Side-chain replacements in a minibinder against a Bacillus PRD domain protein

The target was a PRD domain-containing protein from the Bacillus cereus group, possibly just one domain of it. Its binding site spanned several helices and nearby loops, and the binder was a 69-residue design with two helices.

Target sequence: MIQEKLVVLRDSNTIDESVYGYAQATISLLKNNNIIKEDDEADGFITHLAMATERQRKGEAVDPMDSLVAEQIELDPNAKQAKQQWAEIAELSPISFHENELNFLYLHIITLLSNR

Starting binder: NKGKEIIIEIIIKFFIKYIKMMRRFPKKPNDKKEIILVVEIFLEDFSTEIFLQIFMLYKKIKKEKKKKK

In silico complex, binder last:
Amino acid sequence: MIQEKLVVLRDSNTIDESVYGYAQATISLLKNNNIIKEDDEADGFITHLAMATERQRKGEAVDPMDSLVAEQIELDPNAKQAKQQWAEIAELSPISFHENELNFLYLHIITLLSNR
Amino acid sequence: NKGKEIIIEIIIKFFIKYIKMMRRFPKKPNDKKEIILVVEIFLEDFSTEIFLQIFMLYKKIKKEKKKKK
């Protein structure tokens, strides 16, 4: 599932080798931190991460998340842990992420943490 | 109501981004399967983002109903 999707994205030139490698390193990090046990548990997050990272490479911006949804993310019991986990993930990245991407990434990580 | 307007706005914004992304796909002879696979990946990501945001709003609505009691 996620491994096949990453190969499709790379082979189609939708993402480049550096973004592909970042996605793979992030999967390994999540396993090492016991956030996931199997690759496909992070399918949605890694798919989004790969595409968001490629947007940064291309200088493409996204609109910010709706403020009511963003407020609910800040109130989530897993928000602190998700931001901590994101700090480790972001350190692996070949590029810096635009501020508007962050809430979408936090939302995915919150979801991963709630499923454990 | 306001909750429905927010959901519709989220859907429209992501649909517009999807259309713009579709215009950027390269087309090659005999590449139909690859294009379909990439489109499916983008649609899945789009659907997931909508679902997760709606679920966060649902949790807010559920909490507010409990407080009214």

All structures and binding outcomes here came from computed predictions of the interface, not from measurement. Each round was compared with the parent sequence, meaning the best design up to that point. Replacements always refer to the binder.

Round 1. In M21E/F25H/P26L/E34L, only Glu34 had been in steady contact, against target Ser12. The result was a predicted gain, and this became the parent sequence. Glu21 formed a salt bridge with target Arg55, His25 reached target Thr14, and Leu34 lay against target Val8, Asp11 and Ser12. Leu26 made no lasting contact. The wider footprint probably helped, though no one replacement could be credited.

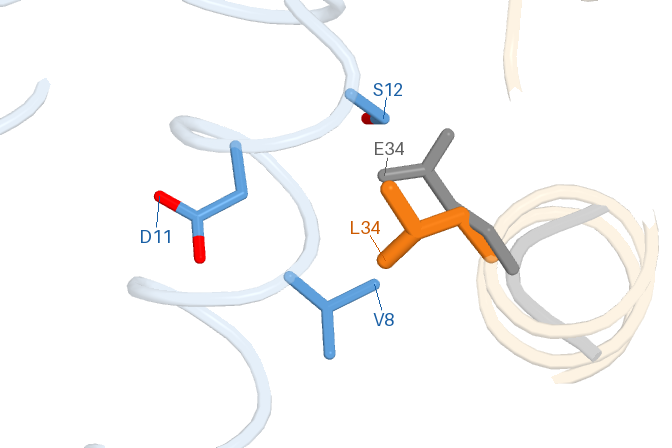
E34L beside target Val8, Asp11 and Ser12, with the old side chain in gray, the new one in orange and target residues in blue. These views use one predicted model apiece and draw its polar contacts as dashes; some don't hold up in repeat predictions, and the text doesn't count them.

Round 2. P29I/K60Y changed a loop proline with no steady contact and a lysine resting on target Gln72. A predicted gain followed, and both were carried forward. Ile29 met target Ser12, while Tyr60 covered target Leu68 as well as Gln72. Binder Arg24 and His25 also picked up polar contacts with target Glu54. Together these may have outweighed the backbone hydrogen bonds lost around target Ser12 and Asn13.

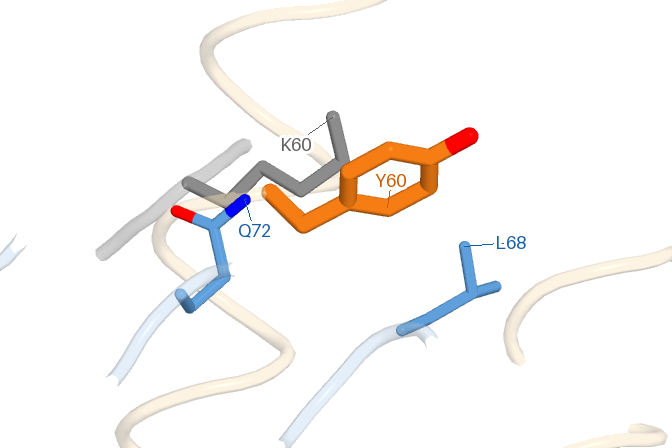
K60Y with target Leu68 and Gln72.

Round 3. F14T/E21Q/D45N/M56N altered Phe14 on target Phe104, Glu21 paired with target Arg55, Asp45 hydrogen-bonded to target His48, and Met56 among target Val69, Gln72, Ile73 and Leu107. The predicted loss was large, with no reliable binding pose. A short polar asparagine seems a poor fit for the largely greasy surroundings of position 56, but any of the four could have contributed.

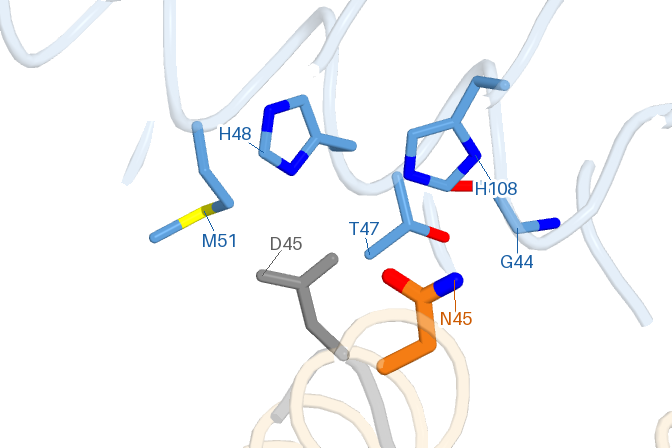
D45N near target Thr47, His48 and Met51.

Round 4. E44Q took the charge off a glutamate that formed a salt bridge with target Lys5. Predicted binding hardly moved, so the parent sequence stayed. Gln44 hydrogen-bonded to the same lysine, suggesting that a neutral partner of the same length sufficed.

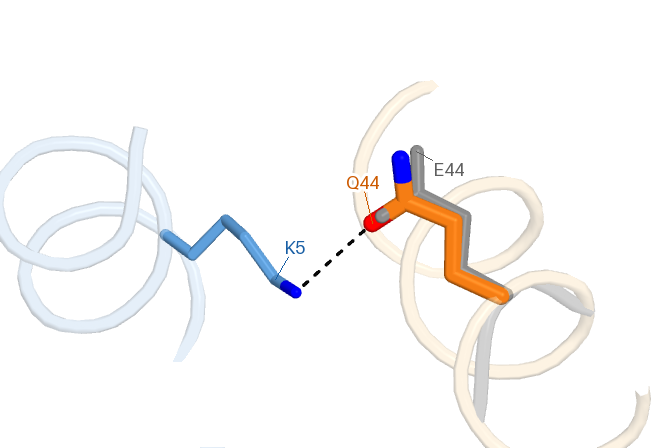
E44Q with target Lys5.

Round 5. V38L enlarged a valine that only grazed target Val8, Ser12 and Thr14. There was no clear predicted gain or loss. Leu38 brushed those residues and target Leu9, while binder Phe42 lost touch with target Thr14. The extra carbon apparently bought no useful packing.

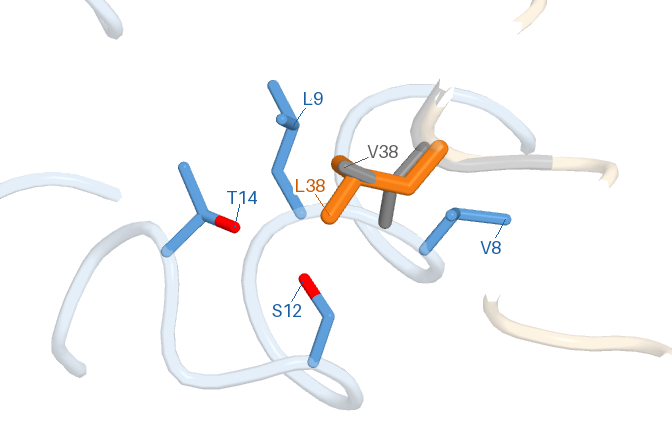
V38L near target Val8, Leu9, Ser12 and Thr14.

Round 6. F14E put an acid in place of the ring lying against target Phe104. This gave a predicted gain and a new parent sequence. Glu14 scarcely reached that target residue, and binder Gln53 gained contact with target Met65. The aromatic pairing was evidently dispensable, but the contacts did not really explain the improvement.

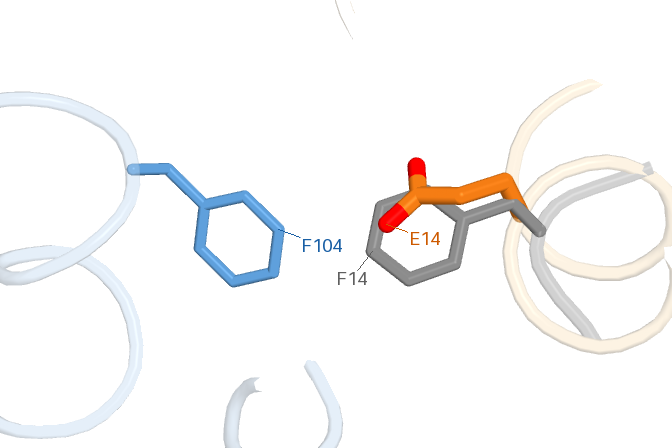
F14E with target Phe104.

Round 7. I6D/L34G/L37F/V38M changed Ile6 on target Leu68, Leu34 on target Ser12, Leu37 on target Val8, and the lightly touching Val38. A large predicted loss resulted. Asp6 and Gly34 made no steady contact, although Phe37 reached target Lys5 and Val8, and Met38 met target Leu9 and Thr14. Binder Ile41 and Phe42 each lost a contact. Lost hydrophobic packing and a helix-weakening glycine were plausible causes.

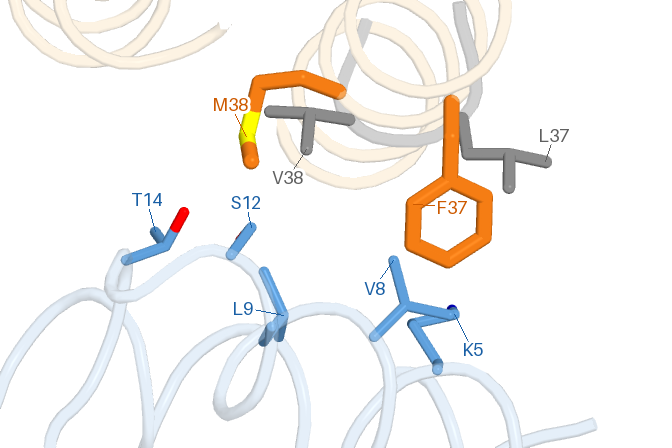
V38M and L37F near target Lys5, Val8, Leu9, Ser12 and Thr14.

Round 8. E21K/E49S replaced the partner of target Arg55 and a glutamate hydrogen-bonded to target His48 and His108. The pair produced a predicted loss. Lys21 found a different salt bridge, with target Glu54, and touched target Met51. Ser49 only skimmed target Phe104. Serine was probably too short to bridge the histidines, although the charge reversal could also have mattered.

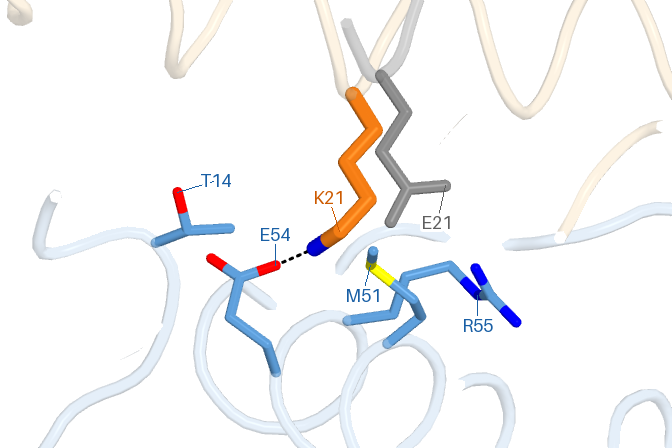
E21K near target Met51, Glu54 and Arg55.

Round 9. Y60A removed the ring covering target Leu68 and Gln72. The prediction was essentially unchanged. Ala60 still touched target Gln72, and binder Leu57 took up contact with target Leu68. Neighbors seemingly compensated, so the ring was not essential here.

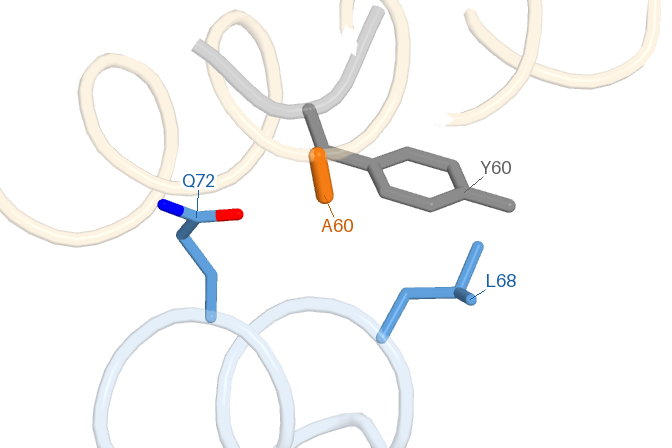
Y60A with target Leu68 and Gln72.

Round 10. M56F/Y60F changed the methionine on target Gln72, Ile73 and Leu107, along with the tyrosine on target Leu68 and Gln72. Predicted binding held level. Phe56 kept the old contacts and added target Asp76 and Ile110, while Phe60 sat much as the tyrosine had. The patch appeared to accept a larger hydrophobic group without rewarding it.

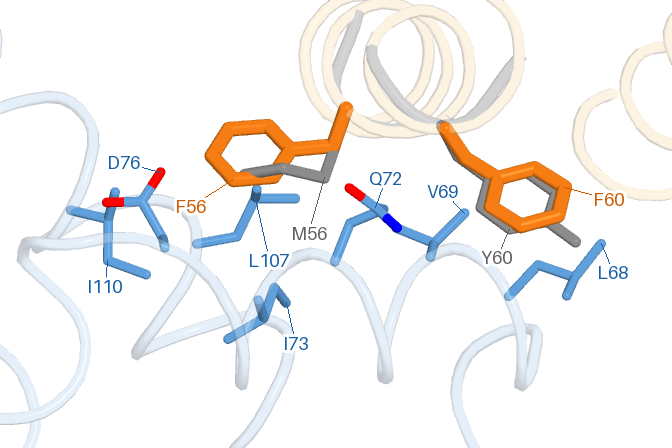
M56F and Y60F near target Leu68, Gln72, Ile73, Leu107 and Ile110.

Round 11. R24E/D45M replaced an arginine paired with target Glu54 and Glu60, and an aspartate that lay on target Thr47 and Met51 and hydrogen-bonded to target His48. No real predicted change emerged. Glu24 lost steady contact, and Met45 kept only the threonine and methionine. Either those polar links mattered little, or new packing, such as binder His25 on target Met51, offset them.

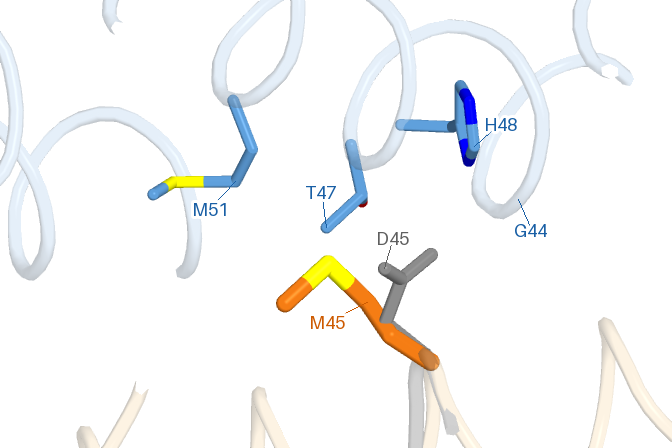
D45M near target Thr47, His48 and Met51.

Round 12. E21K/V38K put lysines in place of the partner of target Arg55 and the valine near target Val8, Ser12 and Thr14. The predicted loss was severe, and no trustworthy pose remained. Lys21 had still allowed a pose in round 8, so suspicion fell on placing a charge in the close, partly hydrophobic space at 38, perhaps with the two effects adding up.

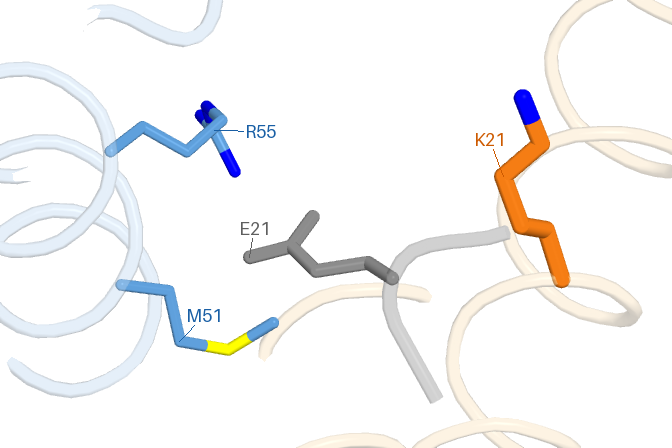
E21K near target Met51 and Arg55, with the variant laid onto the pose of the parent sequence.

Round 13. E21M restored the starting residue, replacing the glutamate that paired with target Arg55 but also sat near target Glu54. The outcome was a predicted tie. Met21 rested on target Met51 and Arg55. Packing, plus relief from the neighboring like charge, may have balanced the missing salt bridge.

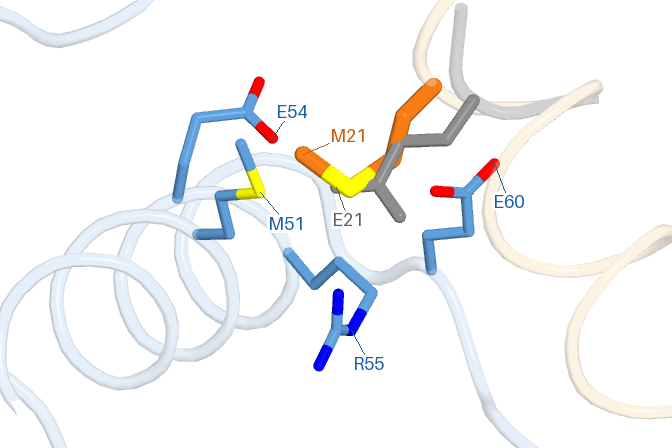
E21M near target Met51, Glu54 and Arg55.

Round 14. I41L/Q53Y changed Ile41 on target Lys5, Val8 and Leu9, and Gln53 on target Met65, Val69 and Phe104. This brought a predicted loss. Leu41 kept the same partners, and Tyr53 added a hydrogen bond to the backbone of target Asp66. However, binder Glu49 lost its hydrogen bonds to both target histidines. The bulky ring may have disturbed that arrangement, though it was never tried alone.

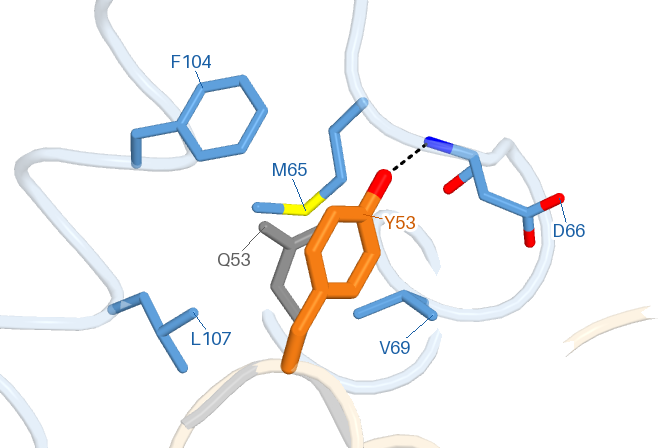
Q53Y near target Met65, Asp66, Val69 and Phe104.

Round 15. L37E made an acid of the leucine resting on target Val8. Neither a gain nor a loss was predicted. Glu37 kept the contact, presumably through its carbon stem, as might be expected at a partly exposed edge.

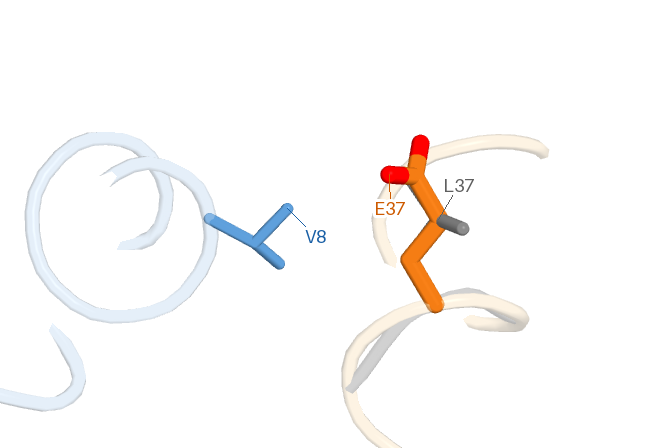
L37E with target Val8.

Round 16. I29S/I41F/E44D/Y60L altered Ile29 on target Ser12, Ile41 on target Lys5, Val8 and Leu9, Glu44 paired with target Lys5, and Tyr60 on target Leu68 and Gln72. The design suffered a large predicted loss and had no credible pose. Since position 60 had tolerated even alanine, likelier causes were crowding by Phe41, the shorter reach of Asp44 or lost loop packing.

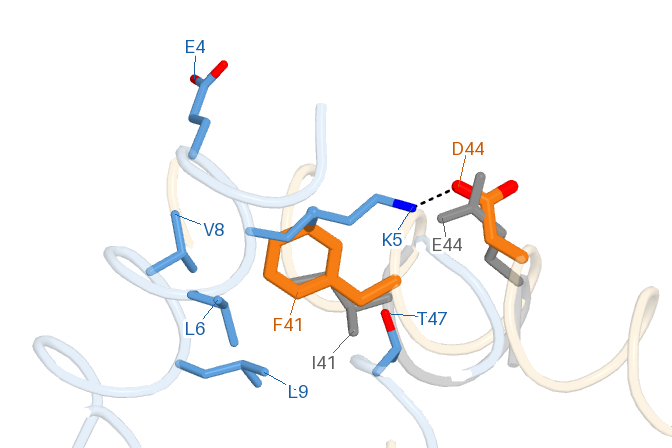
I41F and E44D near target Lys5, Val8, Leu9 and Thr47.

Round 17. E49H replaced only the glutamate bridging target His48 and His108. A predicted loss followed. His49 left both histidines and lay against target Phe104, while binder Gln53 lost target Met65. With rounds 8 and 14, this suggested that the two hydrogen bonds were important and that packing on the phenylalanine was no substitute.

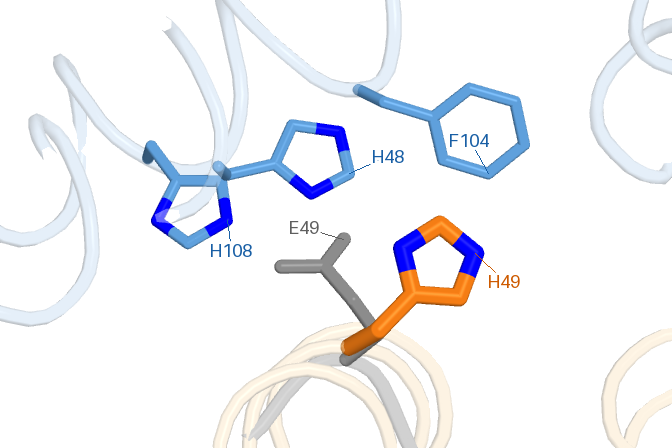
E49H near target His48, Phe104 and His108.

The best design was the one from round 6, carrying F14E/M21E/F25H/P26L/P29I/E34L/K60Y. It showed a large predicted gain over the start, with a confidently modelled interface.

Final binder: NKGKEIIIEIIIKEFIKYIKEMRRHLKKINDKKLIILVVEIFLEDFSTEIFLQIFMLYKYIKKEKKKKK

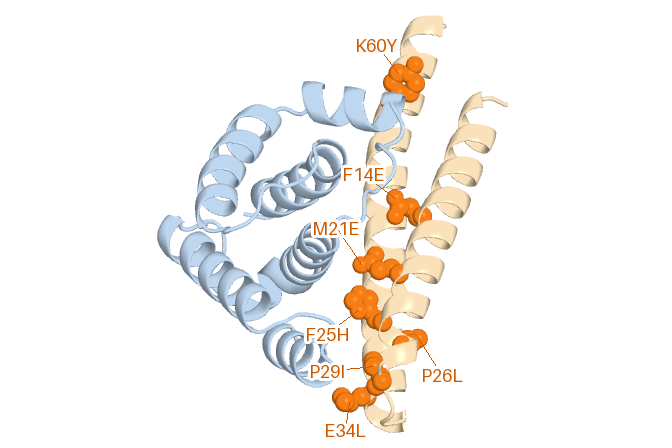
The final complex, with the target in pale blue, the binder in pale orange and side chains that differ from the start as orange spheres.

The predictions favored a binder whose second helix carried most of the interface. The clearest requirement was glutamate at 49, reaching target His48 and His108. Around it lay hydrophobic contacts: Ile41 on target Val8 and Leu9, Phe42 on target Met51, Leu52 on target Leu107, Met56 or Phe56 on target Ile73 and Leu107, and Leu57 on target Val69. Of these, 42, 52 and 57 were never varied, so their importance was inferred from contacts alone.

The models also preferred glutamate to phenylalanine at 14, and tolerated valine or leucine at 38 and glutamate or glutamine at 44. Positions 21, 37 and 60 accepted quite different side chains, as did 24 and 45 when changed together. Ile29 and Leu34, both on target Ser12, arrived with predicted gains but were never isolated.

The main thing to avoid, on these predictions, was breaking the link from 49 to the histidines. Lysine at 21 or 38, aspartate at 6, glycine at 34, asparagine at 56 and aromatic rings at 41 or 53 also warranted caution, although each appeared only in combination with other replacements.